# Substitutions in an antibody Fv against a YdhG-like protein

A surface that mixes very small side chains with carboxylates poses an awkward chemical problem. Alanine and glycine offer little to grip, while glutamate and aspartate are costly to strip of water unless a polar partner replaces it. The largely helical site studied here, on a YdhG-like domain-containing protein from Micrococcales, was such a surface. All structures and effects on binding came from computation, and none was measured.

Target sequence: MASTPVTTYVAGLAPPLREVAERLVEILDAGLEGRDGVMWHGHPVWMDGKTPVAGFKAYSAYVTLMLWQGQRIDDATGRLAGSGSAQMASTKIATVDDIGEATISGWLQAVDDLPAA

Starting antibody Fv: VH: EVQLQESGPSLVKPSQTLSLTCSVTGDSVLNGRWSWIRKFPGNKLEYMGYIDSKGSTNYHPSLKSRISITRDTSKNQYYLQLNSVTTEDTATYYCASLHQGVWGAGTTVTVSS VL: DIVLTQSPATLSVTPGDSVSLSCRASQSVHALLHWYQQKSHESPRLLIKYADILASGIPSRFSGSGSGTDFTLSINSVETEDFGMYFCQQLKKTPYTFGGGTKLEIK

Modelled complex:
């Protein structure tokens, strides 16, 4: 469940990024049941204890969705690109029409099913 | 390719414990969520529970007092234990990875005196 | 619990017809819904994952659509091997639940 600081962050975004972020909160809350969305290093992150699982950050033209173990899953769509740390992958989403809810849901389940390091 | 196979008794007496084994090939039982589902006479499907990659379990509330799901990583197996069975527990039992949509062949268990 | 209601209960068609099967959830499951085929004496076979993604090895005549509470499985030009039971399953919230099924039978 997204915390109040996360919903405050999202409410502060300008359209169309606010709508993208609102939709991502819903998708992340649904796909990562039992994990809380918190502000971590200045943007929303869904945490498993102290371990980040997934999150997003808004920039001027898009929202970046990040998966901390995203390089460890199979992505048939090719939309995930390696970024940040050696295991992280991300994708950029400019409008709500760019959101592939089925695809993101599949990514979240695959990452959530990875064994603990 | 992930494959699952159930094994165990086909007949169990009332008040006894039903014990089933699921053998997993093509993936480690440490990965993902591994479920037990049953199909009653009349074709109704019931989710029973899962064990996840962290070893945590989730059980259907109606079964919580008498179900146990465990695993053995060295054998790549996970298990169902259902205590105090009655004739209403007669069903075909499946092991499955529900997020991957992969099911075993199923094993029919009859609870009868 | 999230109730999945499938309609129709039975659908009688001739091979070559195109059909749509409905699954409705009592509350939103977002895209966390799978479709299965189950023929007599077989295990369930995954057709569609996460509402609209075609599973590996499934013919392209199968497709899925929907999100939230209303979902559709479509079969373009039914073939004789397609007759059997079809059911949906939600993965949004435990206990996970299944639809009662639609029987696709030859007319």
């Amino acid at each position: 469940m997204a915390s109040t600081p996360v919903t405050t962050y999202v409410a502060g975004l300008a359209p169309p990024l606010r709508e993208v972020a609102e939709r991502l909160v819903e998708i992340l809350d649904a796909g990562l049941e039992g994990r809380d969305g918190v502000m971590w290093h200045g943007h929303p992150v869904w945490m498993d204890g102290k371990t980040p699982v997934a999150g997003f950050k808004a920039y001027s033209a898009y929202v970046t969705l990040m998966l901390w173990q995203g390089q460890r899953i199979d992505d048939a769509t090719g939309r995930l690109a390696g970024s940040g740390s050696a295991q992280m992958a991300s994708t950029k989403i400019a409008t709500v029409d760019d959101i592939g809810e089925a695809t993101i849901s599949g990514w979240l389940q695959a990452v959530d099913d990875l064994p603990a390091a | 390719e992930v494959q699952l196979q159930e094994s165990g008794p086909s007949l169990v007496k009332p008040s006894q414990t039903l014990s089933l084994t699921c053998s997993v090939t093509g993936d480690s039982v440490l990965n993902g969520r591994w479920s037990w589902i049953r199909k009653f006479p009349g074709n109704k499907l019931e989710y029973m529970g899962y064990i996840d990659s962290k070893g945590s379990t989730n059980y259907h509330p109606s079964l919580k007092s008498r179900i146990s799901i465990t695993r053995d990583t060295s054998k790549n197996q996970y298990y169902l234990q259902l205590n105090s069975v009655t004739t209403e527990d007669t069903a075909t039992y499946y092991c499955a990875s529900l997020h991957q949509g992969v099911w075993g062949a199923g094993t029919t268990v009859t609870v009868s005196s | 619990d999230i109730v999945l209601t499938q309609s129709p209960a039975t659908l009688s068609v001739t091979p070559g017809d195109s059909v749509s099967l409905s699954c409705r959830a009592s509350q939103s499951v977002h895209a966390l819904l799978h479709w299965y085929q189950q023929k007599s004496h077989e295990s369930p076979r995954l057709l569609i994952k996460y509402a609209d993604i075609l599973a590996s090895g499934i013919p392209s005549r199968f497709s899925g659509s929907g999100s939230g509470t209303d979902f559709t499985l479509s079969i373009n030009s039914v073939e004789t091997e397609d007759f059997g039971m079809y059911f949906c399953q939600q993965l949004k919230k435990t206990p996970y639940t299944f639809g009662g099924g639609t029987k696709l039978e030859i007319k």

Residues were numbered sequentially along each chain, with "heavy" and "light" marking the antibody's. In the starting model, the light chain covered target Ala30, Glu101, Ala102 and Gly106, while heavy Arg33 formed salt bridges with target Asp112 and Asp113. Each mutant was compared with the parent sequence, meaning the best design up to that point.

## Mutant 1: light Ile53→Met

Light Ile53→Met was predicted to weaken binding greatly. The isoleucine, in CDR-L2, had rested against target Ala102, and the mutant gave no reliable bound arrangement. A stiff, branched side chain may have suited that small methyl group better than a long, flexible one.

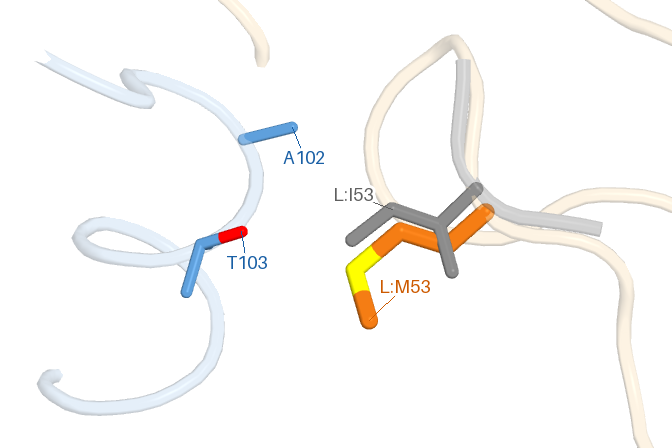
Light Ile53→Met near target Ala102 and Thr103, with the old side chain gray, the new one orange and target residues blue. Here and below, any dashes link polar atoms that lie close in one sampled model; some don't hold up in repeat predictions, and the text doesn't count them.

## Mutant 2: light Tyr50→Asn

With light Tyr50→Asn, the modelled antibody bound the target far less readily. The CDR-L2 tyrosine had lain across target Ala102, Gly106 and Gln109, and the mutant could not be placed with confidence. Glycine leaves the helix backbone exposed to a flat ring, and asparagine was probably too small to provide the same cover.

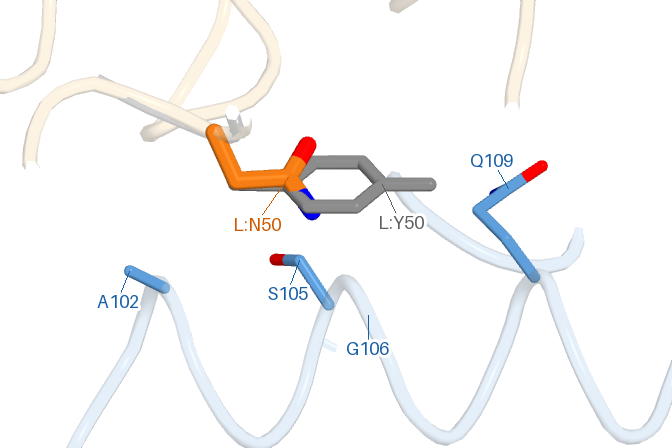
Light Tyr50→Asn, laid onto the parent's pose, with target Ala102, Ser105, Gly106 and Gln109.

## Mutant 3: light Leu32→Phe

The predicted effect of light Leu32→Phe was stronger binding. In CDR-L1, leucine had touched target Ala30, whereas phenylalanine also reached Gly31, Ser105 and Gln109, apparently spanning neighbouring helices. Light Lys92 gained a hydrogen bond to the target Ala30 backbone and a salt bridge with target Glu33, although heavy Arg33 lost its hydrogen bond to target Gln109. This mutant became the parent sequence.

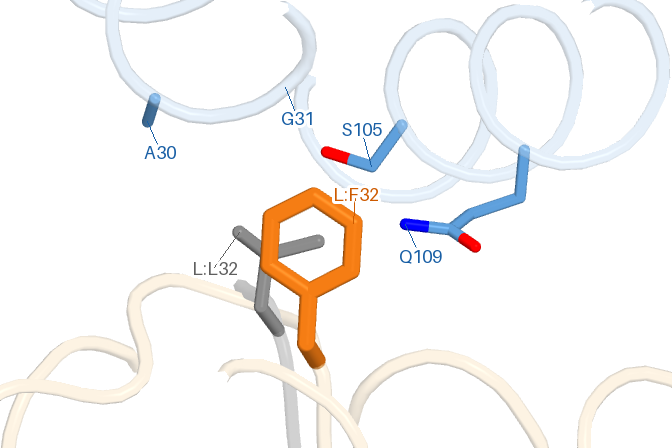
Light Leu32→Phe with target Ala30, Gly31, Ser105 and Gln109.

## Mutant 4: light His30→Lys

Recognition of the target was expected to deteriorate sharply with light His30→Lys. The CDR-L1 histidine had sat against target Ala30, and lysine left no dependable model of the complex. Nearby acids evidently did not guarantee a place for a positive charge, and the compact ring may have fitted better.

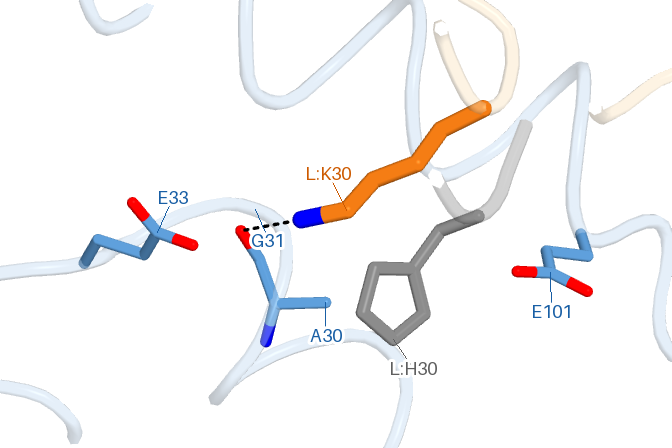
Light His30→Lys with target Ala30, Gly31, Glu33 and Glu101.

## Mutant 5: light Asp52→Glu

Once light Asp52→Glu was introduced, the computed interaction strengthened. Aspartate in CDR-L2 had only grazed target Ala102, but glutamate packed against it. Since the charge was unchanged, the benefit plausibly came from the reach of the extra methylene. The substitution joined light Phe32 in the parent sequence.

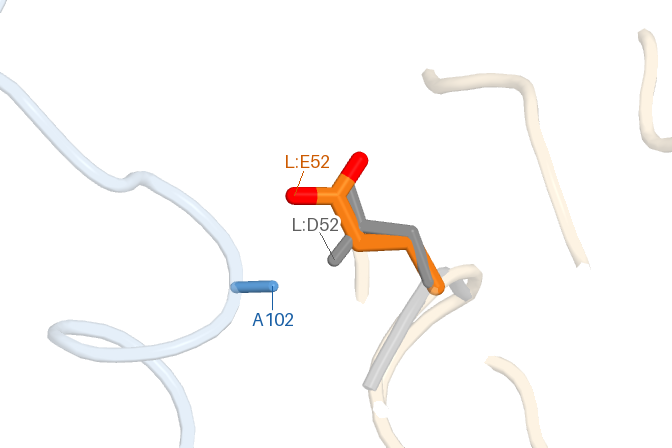
Light Asp52→Glu beside target Ala102.

## Mutant 6: light Tyr50→Glu

Light Tyr50→Glu was predicted to weaken binding severely. Tyrosine had covered target Ala102, Ser105, Gly106 and Gln109, and its replacement again left the binding geometry uncertain. A carboxylate would be poorly compensated on this uncharged patch, but neutral asparagine had fared badly too, so losing the ring was the likelier common cause.

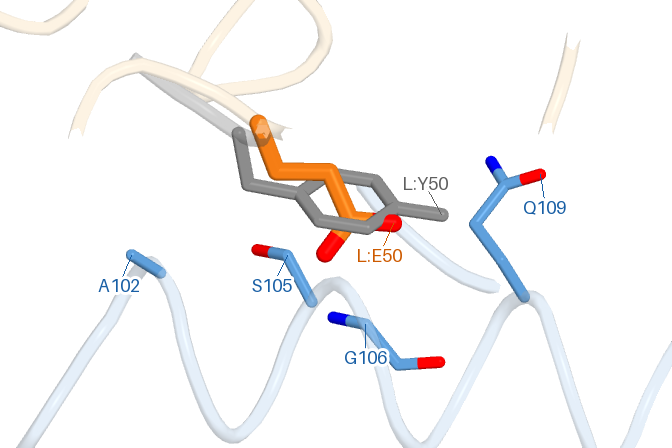
Light Tyr50→Glu, laid onto the parent's pose, with target Ala102, Ser105, Gly106 and Gln109.

## Mutant 7: light Ala31→Arg

Carrying light Ala31→Arg, the antibody was expected to bind much less readily. The CDR-L1 alanine had packed against target Glu101. Arginine kept that contact, added a salt bridge to it and reached target Ala102, while framework light Ser67 lost its hydrogen bond to the same glutamate. The new ion pair may have merely displaced an existing partner, though the contacts did not explain so large a drop.

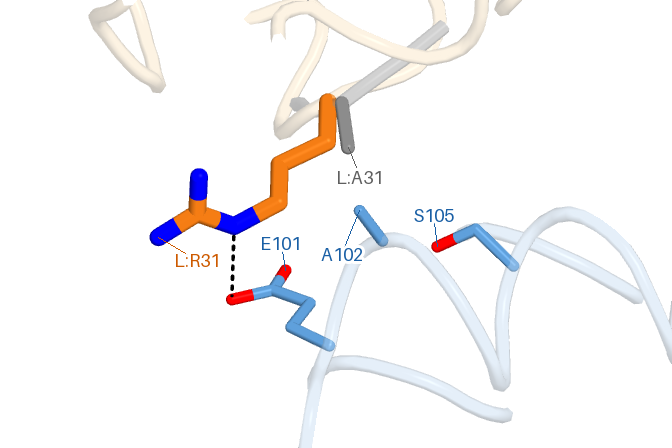
Light Ala31→Arg with target Glu101, Ala102 and Ser105.

## Mutant 8: light Lys92→Arg

The computed effect of light Lys92→Arg was weaker binding. Arginine in CDR-L3 retained the packing against target Ala30 and the salt bridge with target Glu33, but lacked lysine's hydrogen bond to the Ala30 backbone. Heavy His99 also lost its hydrogen bond to target Asp113. Conserving the charge had apparently not conserved the geometry that these bonds required.

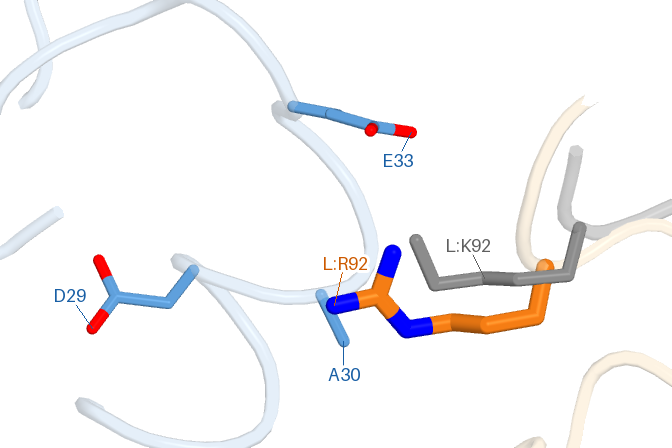
Light Lys92→Arg with target Asp29, Ala30 and Glu33.

## Mutant 9: light Phe32→Ser

With light Phe32→Ser, modelled recognition deteriorated drastically. Phenylalanine had bridged target Ala30, Gly31, Ser105 and Gln109, and serine yielded no trustworthy complex. Both leucine and phenylalanine had supported an interface, which suggested that this position needed hydrophobic bulk.

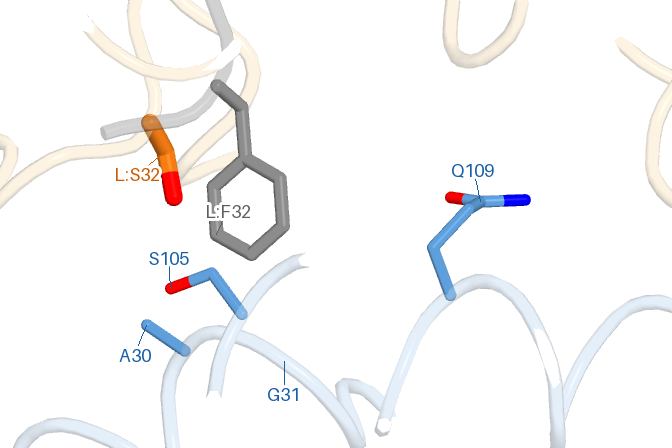
Light Phe32→Ser with target Ala30, Gly31, Ser105 and Gln109.

## Mutant 10: heavy Ser53→Leu

Once heavy Ser53→Leu was made, the predicted interaction weakened greatly. The CDR-H2 serine had hydrogen-bonded to the backbone of target Asp113 and Leu114. Leucine instead leaned on target Pro115, and heavy His99 lost its hydrogen bond to Asp113. Backbone carbonyls at a helix end often need donors, and a nonpolar contact was probably a poor exchange for the hydroxyl.

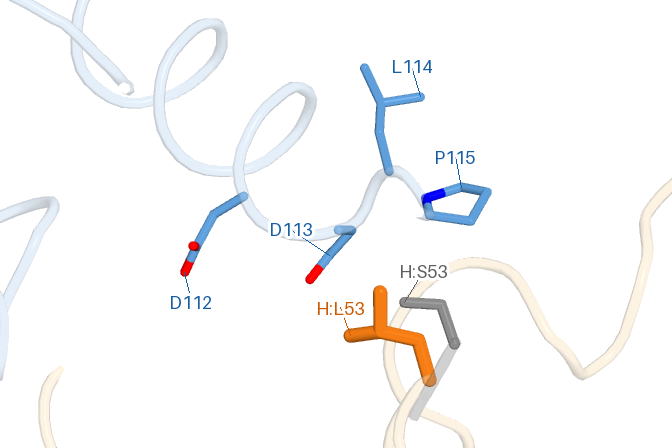
Heavy Ser53→Leu with target Asp112, Asp113, Leu114 and Pro115.

## Mutant 11: heavy His99→Arg and light Phe32→Leu

Together, heavy His99→Arg and light Phe32→Leu were predicted to strengthen binding. The CDR-H3 histidine had hydrogen-bonded to target Gln109 and Asp113. Arginine kept the bond and packing at Gln109 and formed salt bridges with target Asp112 and Asp113. Light Leu32, a return to the starting residue, touched target Ala30 and Gly31 but gave up Ser105 and Gln109.

Elsewhere, heavy Lys54 paired with target Asp48, and light Thr94 gained a backbone hydrogen bond to target Glu33. Against that, heavy Arg33 came near the like-charged target Arg35, heavy Ser53 lost its bond to the target Asp113 backbone, and light Lys92 lost its salt bridge with Glu33. Better pairing of the aspartates was a plausible explanation for the gain, but neither substitution was tested alone in this parent. Both were carried forward.

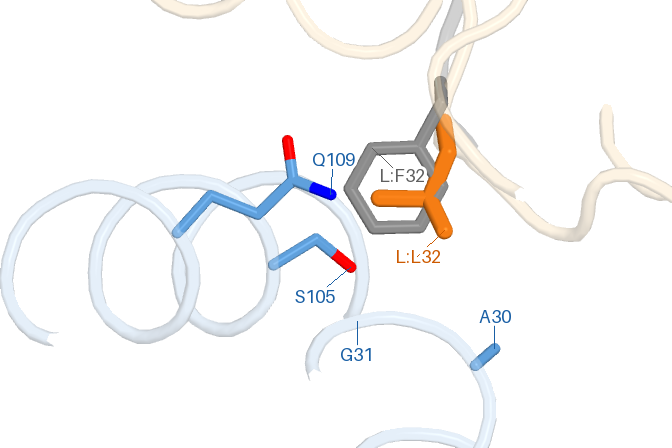
Light Phe32→Leu with target Ala30, Gly31, Ser105 and Gln109.

## Mutant 12: light Thr94→Ile

With light Thr94→Ile, the modelled antibody bound about as before. The CDR-L3 threonine had engaged target Glu33 through packing and through backbone and side-chain hydrogen bonds. Isoleucine scarcely reached it, while light Lys93 came into contact instead. Those bonds may have been worth little more than bonds to water. The parent sequence was retained.

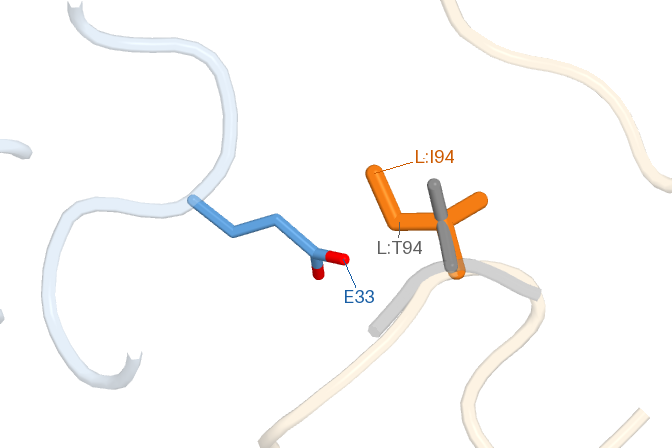
Light Thr94→Ile beside target Glu33.

## Mutant 13: light Tyr50→Gly and light Tyr96→Pro

The expected effect of light Tyr50→Gly with light Tyr96→Pro was much weaker binding. Light Tyr50 had covered target Ala102, Ser105, Gly106 and Gln109 and hydrogen-bonded to the last, whereas glycine only brushed Ala102. Light Tyr96 in CDR-L3 had marginal contact with target Glu33, and proline made no lasting contact.

Light Leu32 also lost its packing on target Gly31, and light Thr94 its packing on Glu33, although heavy Arg33 was no longer close to target Arg35. The result agreed with the earlier replacements of light Tyr50, but proline could also have distorted its loop, so the two effects could not be separated.

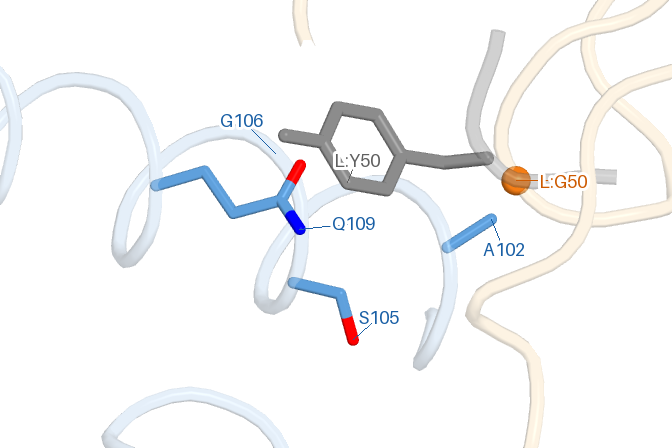
Light Tyr50→Gly with target Ala102, Ser105, Gly106 and Gln109.

## Mutant 14: light Lys92→Arg

When light Lys92→Arg was made in the current parent sequence, predicted recognition continued essentially unaltered. Both side chains simply packed against target Ala30, and light Thr94 lost its packing on target Glu33. Unlike in mutant 8, lysine had no hydrogen bond to the Ala30 backbone to lose, which may explain the different result. Lysine was kept.

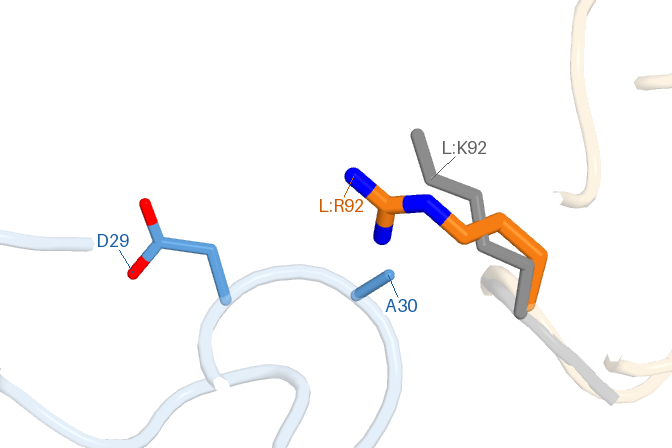
Light Lys92→Arg with target Asp29 and Ala30.

## Mutant 15: heavy Gly32→His

After heavy Gly32→His was introduced, the computed interaction persisted at about the same strength. The CDR-H1 glycine had made a backbone-to-backbone hydrogen bond with target Asp113. Histidine preserved it and added packing and a side-chain hydrogen bond. With heavy Arg33 and Arg99 already pairing with that aspartate, another partner may have offered little. The substitution was not adopted.

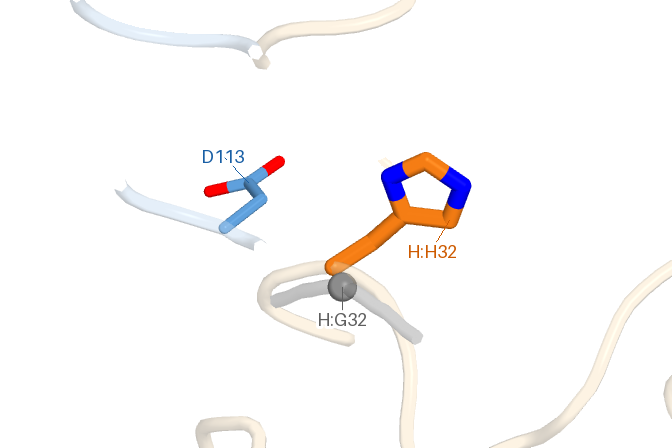
Heavy Gly32→His beside target Asp113.

## The best design

Mutant 11 was the best design overall, with a confidently modelled interface and far stronger predicted binding than the start. Because light position 32 had returned to leucine, it differed from the starting antibody only by light Asp52→Glu and heavy His99→Arg.

Final sequence: VH: EVQLQESGPSLVKPSQTLSLTCSVTGDSVLNGRWSWIRKFPGNKLEYMGYIDSKGSTNYHPSLKSRISITRDTSKNQYYLQLNSVTTEDTATYYCASLRQGVWGAGTTVTVSS VL: DIVLTQSPATLSVTPGDSVSLSCRASQSVHALLHWYQQKSHESPRLLIKYAEILASGIPSRFSGSGSGTDFTLSINSVETEDFGMYFCQQLKKTPYTFGGGTKLEIK

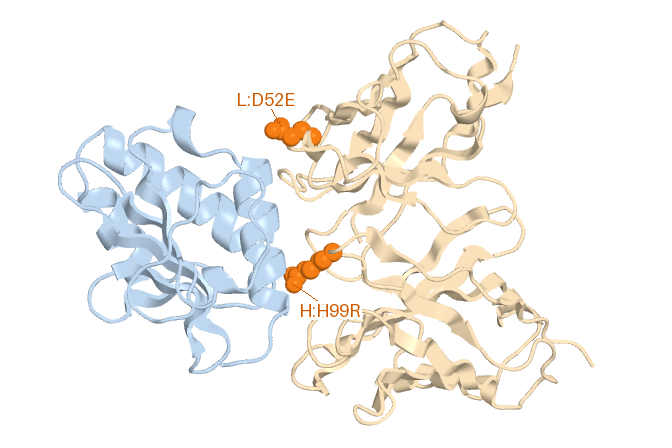
The whole final complex, with the target pale blue, the antibody pale orange and side chains that differ from the start as orange spheres.

## What the predictions favored at this site

Over the target's small residues, the predictions favored close-fitting cover. Light Tyr50 supplied an aromatic face across Ala102, Ser105, Gly106 and Gln109, with branched light Ile53 and the longer light Glu52 against Ala102. Target Ala30 and Gly31 called for hydrophobic bulk, leucine or phenylalanine, at light position 32, with light His30 alongside.

Around target Asp112 and Asp113, the favored design placed positive charge at heavy Arg33 and Arg99, and the small hydroxyl of heavy Ser53 beside the adjoining backbone. Heavy position 32 and light position 94 tolerated the replacements tried, and light position 92 accepted arginine only in the later parent.

The models argued against removing the ring at light position 50, putting methionine at light 53, shrinking light 32 to serine, or placing leucine at heavy 53. They also disfavored long cations at light positions 30 and 31, even where a new salt bridge formed. On this acidic target, positive charge appeared useful only where it fitted the surrounding packing and hydrogen bonds.